Student: How does a binder grip a patch where greasy aromatic rings sit among charged and polar groups? The target is ribosomal protein L22 from Candidatus Nasuia deltocephalinicola, and the design is an 88-residue minibinder.

Target: MFFYYSFKNINVSLKKIKNFSYIILKFSNYLFEILFYLNFYFNKSSFILKKIFFYVLNDLKNKKKFFLNYYIDSLIFSKGNLYKRFNYRAKGKTDIILKKFCNIFLIIKI

Starting binder: SLEEIKKKYEKVVKKIDEEGNIIKVKIDKKRLKELSGLRGEYAEEMLWDQAEQLAYIIVRYLEKEGELIKDVKMKKEKDEIIIEIILQ

Co-folded model of the target and the binder:
Amino acid sequence: MFFYYSFKNINVSLKKIKNFSYIILKFSNYLFEILFYLNFYFNKSSFILKKIFFYVLNDLKNKKKFFLNYYIDSLIFSKGNLYKRFNYRAKGKTDIILKKFCNIFLIIKI
Amino acid sequence: SLEEIKKKYEKVVKKIDEEGNIIKVKIDKKRLKELSGLRGEYAEEMLWDQAEQLAYIIVRYLEKEGELIKDVKMKKEKDEIIIEIILQ
Repeated sequence: MFFYYSFKNINVSLKKIKNFSYIILKFSNYLFEILFYLNFYFNKSSFILKKIFFYVLNDLKNKKKFFLNYYIDSLIFSKGNLYKRFNYRAKGKTDIILKKFCNIFLIIKI
Repeated sequence: SLEEIKKKYEKVVKKIDEEGNIIKVKIDKKRLKELSGLRGEYAEEMLWDQAEQLAYIIVRYLEKEGELIKDVKMKKEKDEIIIEIILQ
């Protein structure tokens, strides 16, 4: 049985979260174990993944009576929007700050 | 086996006791709080959530070894969180 989740326009670079997710998925594909390990990381990517997986876990609990066997079948990242932000500095200088966004697609298997 | 679980999570699991059909896993609250960087007024709630995650991990491990789980209970004490796993 498969469950599909989509999270669009997450403010993180694709490269950062993809590389971090590879590290985490090397430990386990078991959702509860991944959540447990994410508690010991303090970077932006860990907080994003923890929030996503926690949302998914709560949604699965509401739809299903209760299984402990939730595995990540697929975790797919795609490039989201790119926004320019202008940072106005002293003496007429203007910096361009690029805000990178990412789309995240998740398939949970039972 | 329970020894594999204890070794894998030895940084946060103080002791695993087996008494008949009841397995008690004792979690070190101070150590778990330190490792997860928890501070402030929500620390106790977050420690409880982390212990619950570990309880599910252990239950899954036992089920893969062929055990039948009747019930899982958690108890909060001053220095520990105790996960009680009741086998059939």

Tutor: It must cover the rings without stranding the polar groups. The target's helical Phe32, Phe36 and Phe40 share the site with Glu33 and Asn39, while loops supply Tyr30 and Leu68. All structures and outcomes here are computed predictions, untested by experiment. Each round mutates the incumbent, the best binder so far.

Student: Round one makes L54M and Y56F in binder helix 3, where Leu54 touches target Phe36 and Tyr56 touches target Phe32 and Leu68. Is this predicted to at least match the start?

Tutor: No, it falls far short, with no reliable docking. Both changes look conservative, but either leucine's branching or tyrosine's hydroxyl could matter.

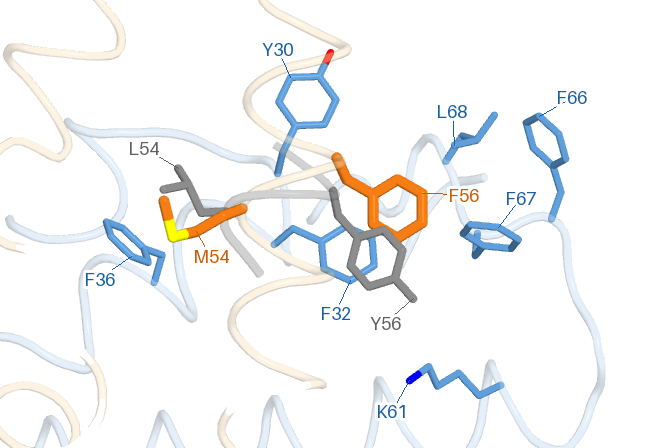
L54M and Y56F near target Phe32, Phe36 and Leu68, with old side chains gray, new ones orange and target residues blue. Here and below, any dashes link polar atoms that lie close in one sampled model; the text follows the consensus of the predictions, so the two can differ.

Student: Next come Y9H and Q53E. Tyr9, in helix 1, contacts target Phe36 and hydrogen-bonds to Glu33. Gln53, in helix 3, touches target Leu35 and hydrogen-bonds to Asn39 and Phe36's backbone. A predicted upgrade or downgrade?

Tutor: A steep downgrade, without a trustworthy pose. Glutamate cannot donate glutamine's hydrogen bonds, though histidine may share the blame.

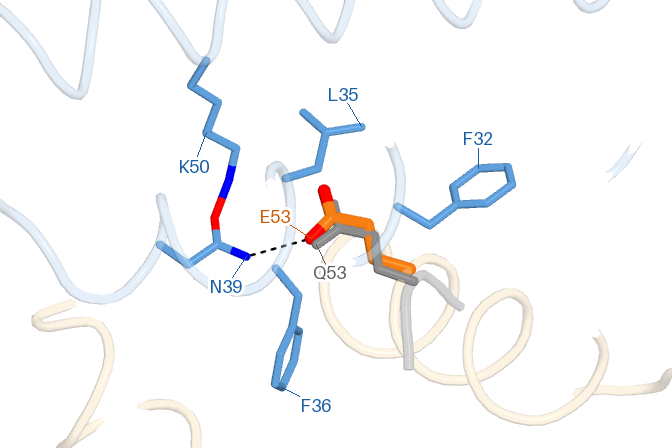
Q53E near target Leu35, Phe36 and Asn39.

Student: Ile16, in strand 1, has no steady target contact. Arg60, in helix 3, touches target Tyr30 and hydrogen-bonds to Tyr71. With I16M and R60I, do we lose predicted affinity?

Tutor: No, we gain it, and both carry forward. Ile60 meets target Tyr30 and Leu68, while Met16 makes no lasting contact. A hydrophobe plausibly suits those loops, but neither mutation is tried alone.

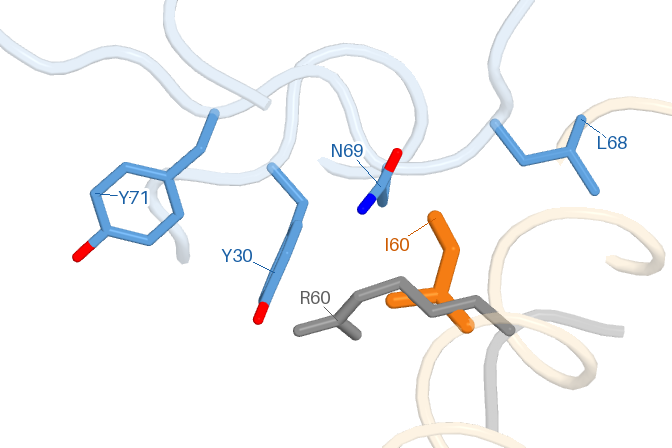
R60I near target Tyr30, Leu68 and Tyr71.

Student: In helix 3, Tyr61 hydrogen-bonds to target Glu33 and Lys64 rests on target Tyr30. Do Y61L and K64Y make the modelled association less stable?

Tutor: Yes, much less, and its geometry becomes uncertain. Leucine offers the carboxylate no hydrogen bond, and a ring at 64 might crowd the loop.

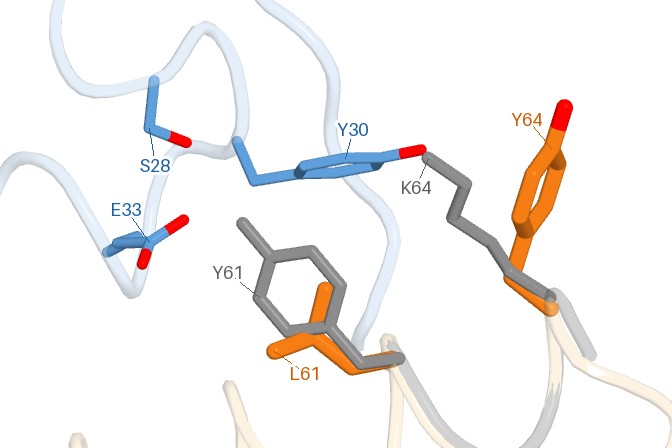
Y61L and K64Y overlaid on the earlier pose, near target Tyr30 and Glu33.

Student: Binder Leu35, in helix 2, lies against target Phe40, and Leu54 against target Phe36. Might L35Y with L54F be expected to bind more poorly?

Tutor: Yes, far more poorly, with no dependable placement. Aromatics may be too bulky where leucines fit.

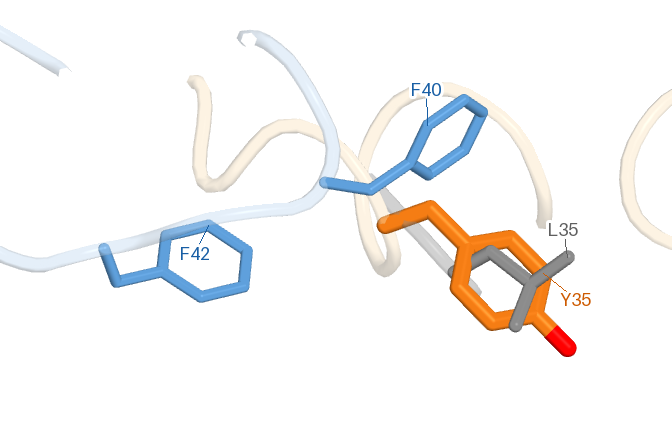
L35Y near target Phe40 and Phe42.

Student: Tyr9 now touches target Glu33, Phe36 and Tyr37, and Ile57, in helix 3, touches target Phe32, Glu33 and Phe36. What is the expected outcome of Y9W with I57H?

Tutor: Probably greatly diminished binding, as no convincing complex forms. Both side chains grow, perhaps overfilling the space around Glu33 and Phe36.

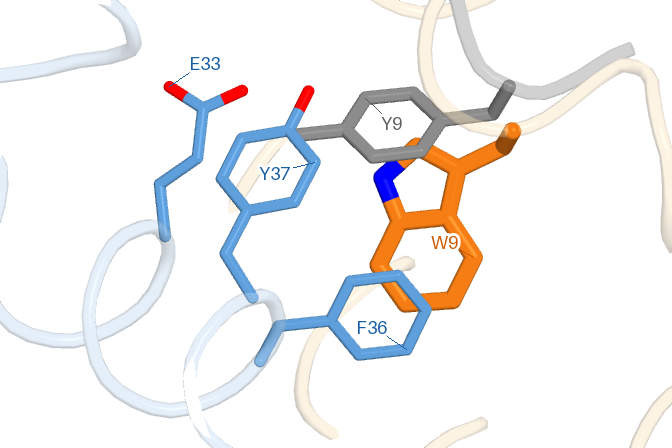
Y9W overlaid on the earlier pose, near target Glu33, Phe36 and Tyr37.

Student: Now L35Y joins Q50F. Binder Leu35 touches target Phe40, and Gln50, in helix 3, touches target Asn39. Is this predicted to hold the incumbent's level?

Tutor: No, it misses badly and finds no settled pose. Tyr35 is a repeat suspect, but always accompanied by another new ring.

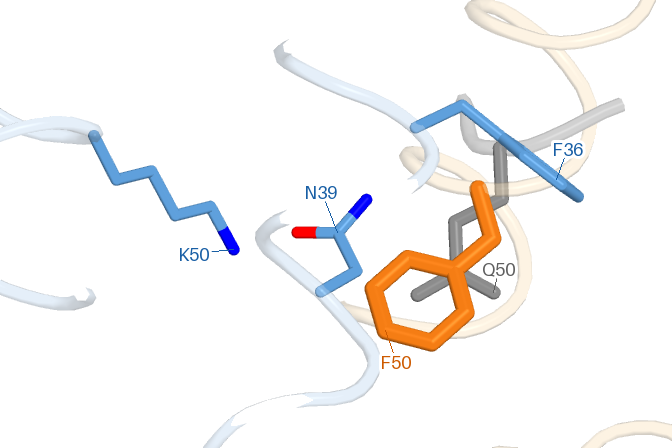
Q50F near target Phe36 and Asn39.

Student: Is Y61H alone, replacing the tyrosine bonded to target Glu33, a predicted step up or down?

Tutor: A step down. His61 only grazes Glu33, so the shorter side chain probably reaches it less reliably.

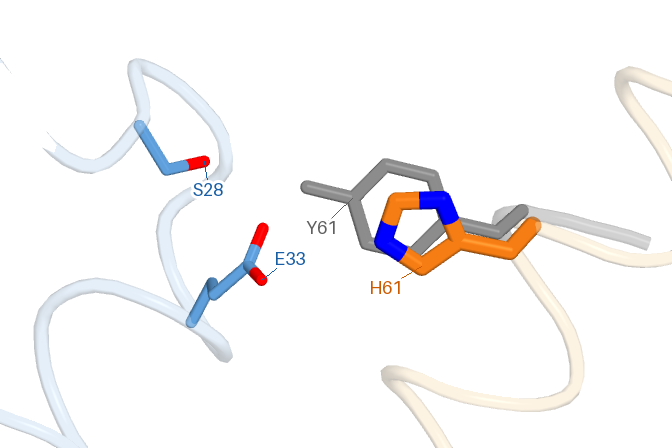
Y61H near target Ser28 and Glu33.

Student: Val72, in strand 3, has no steady target contact. Does V72I cost predicted affinity?

Tutor: No, affinity rises, and this becomes the incumbent. Ile72 also stays off the target, though binder Gln53 picks up a contact with target Leu35. Better internal packing is possible, but the contacts don't explain the gain.

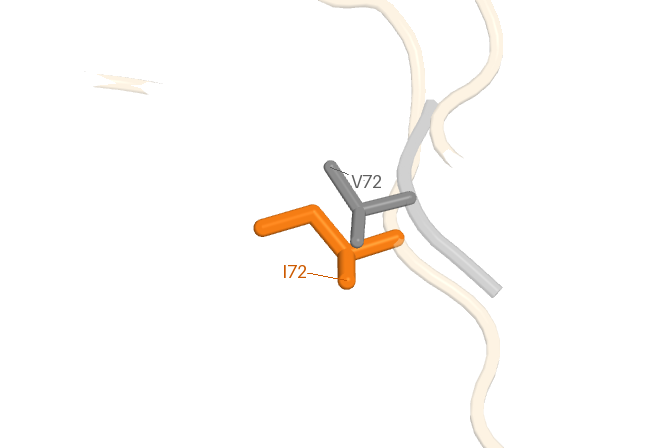
V72I, with no target residue close enough to draw.

Student: Lys8, in helix 1, forms a salt bridge with target Glu33, and Ile60 touches target Tyr30, Leu68 and Asn69. Do K8A and I60R destabilize the modelled complex?

Tutor: Yes, severely, leaving no credible pose. Alanine removes the charge pairing and arginine reverses an earlier mutation; both could contribute.

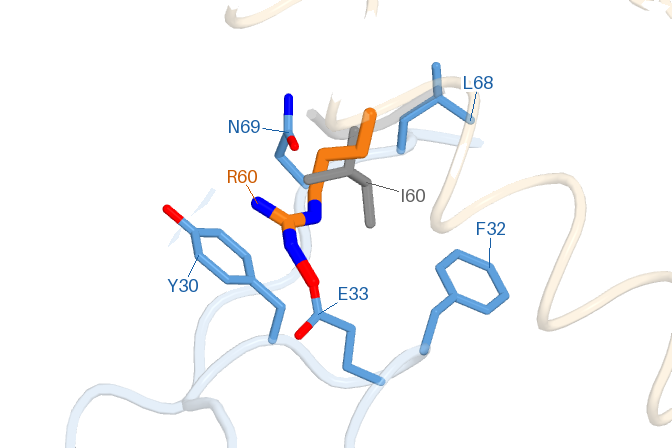
I60R near target Tyr30, Leu68 and Asn69.

Student: Tyr56 spans target Phe32 and Leu68, and Val59, also in helix 3, touches that leucine. Should we expect poorer binding from Y56V with V59K?

Tutor: Yes, much poorer. Val56 reaches only Phe32, and Lys59 scarcely meets Leu68. Uncovering that target leucine is the likely cost.

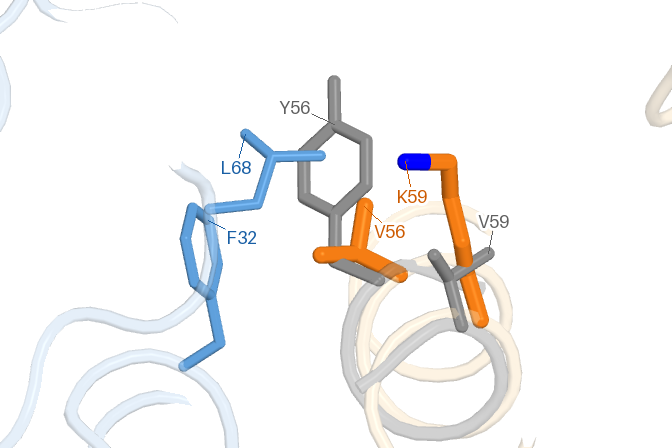
Y56V and V59K near target Phe32 and Leu68.

Student: Gln50 currently touches target Phe36 and Asn39, and Ile57 touches target Phe32, Glu33 and Phe36. What should we expect from Q50I with I57T?

Tutor: Probably improved binding, so both are kept. Ile50 retains glutamine's partners, perhaps suiting the ring better. Thr57 gives up the phenylalanines but hydrogen-bonds to Glu33's backbone, and binder Gln53 regains its bond to target Phe36's backbone. The credit cannot be divided.

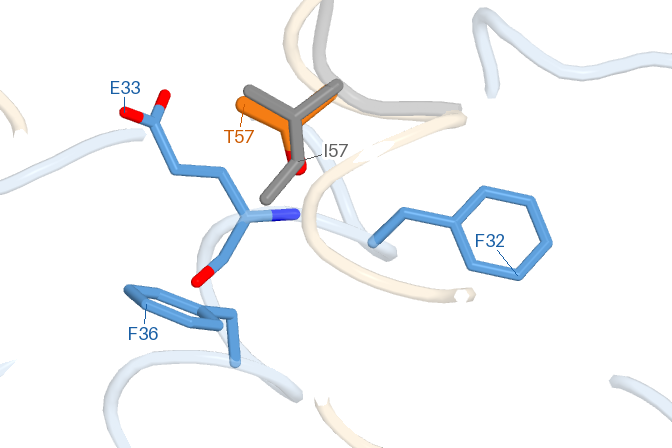
I57T near target Phe32, Glu33 and Phe36.

Student: Tyr9 hydrogen-bonds to target Glu33 and touches Phe36, while Glu63, in helix 3, has no steady target partner. Are Y9F and E63Q together predicted to be at least as good as the incumbent?

Tutor: Yes, they roughly match it, without replacing it. Phe9 loses Glu33 but keeps Phe36, and Gln63 gains no partner. The hydroxyl at 9 seems dispensable.

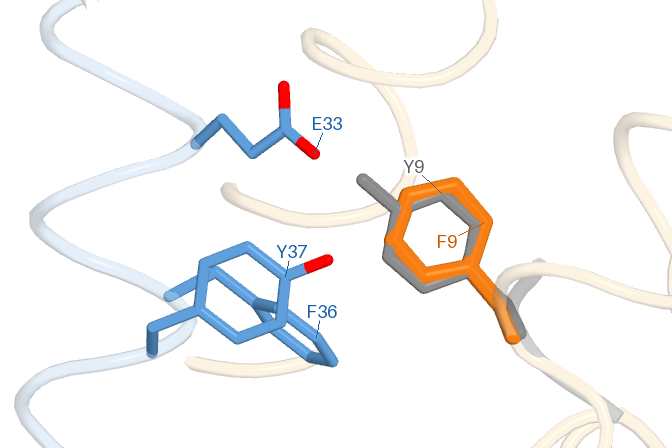
Y9F near target Glu33, Phe36 and Tyr37.

Student: Asp17, in strand 1, makes no lasting target contact. Is D17E a predicted upgrade or downgrade?

Tutor: Neither, a sideways move, and it is not kept. Glu17 preserves the charge and still doesn't engage the target.

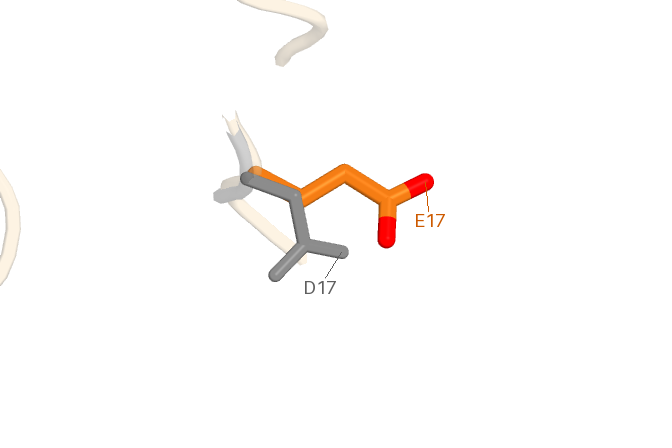
D17E, with no target residue within drawing range.

Student: If we make E63Q alone, at that position without a target partner, does computed affinity fall?

Tutor: No, it holds, and the incumbent stays. Gln63 remains unengaged, so this charge appears to matter little.

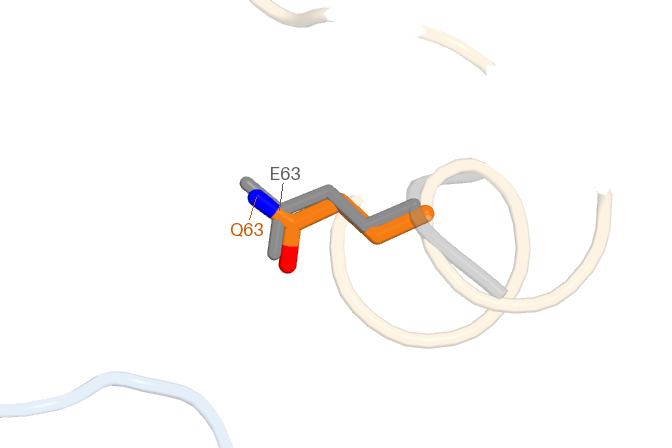
E63Q, with no target residue near enough to show.

Student: Does L54G, at the leucine against target Phe36, make the predicted association less stable?

Tutor: Yes, far less. Gly54 hardly touches Phe36, and a new contact between binder Tyr56 and target Phe66 doesn't compensate. Glycine probably leaves a cavity and may loosen the helix.

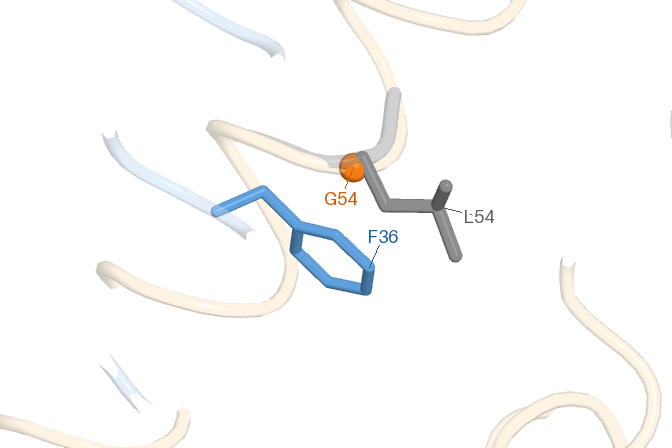
L54G beside target Phe36.

Student: Might L54G with Y61H, changing those partners of target Phe36 and Glu33 together, be expected to bind worse?

Tutor: Yes, much worse. His61 does hydrogen-bond to Glu33 this time, but Gly54 again leaves Phe36 nearly untouched, which alone could account for the drop.

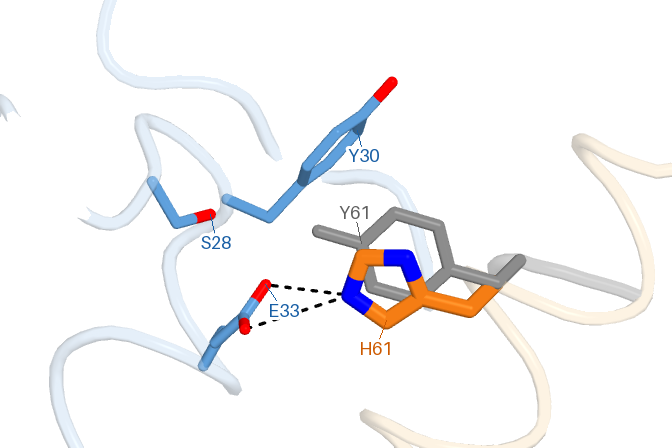
Y61H near target Ser28, Tyr30 and Glu33.

Student: Met46, in helix 3, has no steady target contact. What is expected of M46E?

Tutor: Probably unchanged binding, so the incumbent stands. Glu46 also stays clear of the target, presumably making its charge harmless.

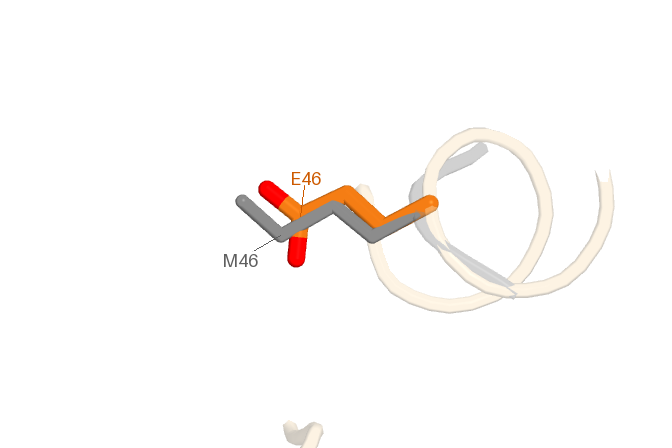
M46E, with no target residue close enough to appear.

Student: Which design is best overall?

Tutor: The one carrying I16M, Q50I, I57T, R60I and V72I, with a confidently modelled interface and far better predicted binding than the start.

Final binder: SLEEIKKKYEKVVKKMDEEGNIIKVKIDKKRLKELSGLRGEYAEEMLWDIAEQLAYTIVIYLEKEGELIKDIKMKKEKDEIIIEIILQ

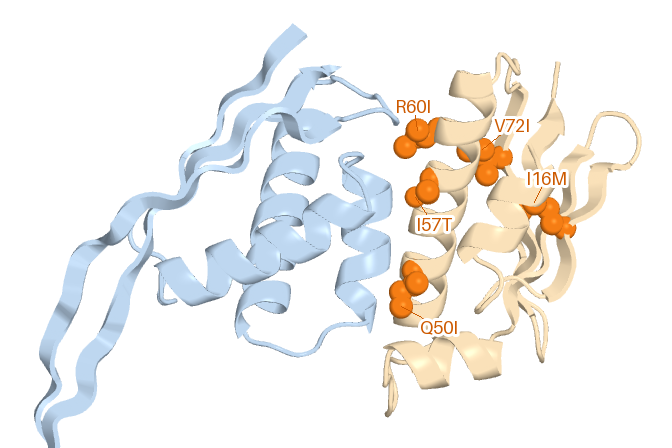
The final complex, target pale blue and binder pale orange, with side chains that differ from the start as orange spheres.

Student: So what does this target want from a binder?

Tutor: The predictions favor snug hydrophobic cover, mostly from helix 3. Target Phe36 takes binder Leu54, Ile50 and a ring at 9, either tyrosine or phenylalanine. The target's Phe32, Tyr30 and Leu68 are covered by binder Tyr56, Val59 and Ile60, and its Phe40 by binder Leu32 and Leu35.

They also favor well-placed polar partners: binder Lys8 and Tyr61 for target Glu33, Thr57 for its backbone, Gln53 for target Asn39 and Phe36's backbone, and Lys64 for target Tyr30.

They disfavor glycine at binder position 54 and histidine at 61. On weaker evidence from paired mutations, avoid bulky rings at 35, 50, 54 and 57, tryptophan or histidine at 9, shrinking 56, and charges at 53, 59 and 60.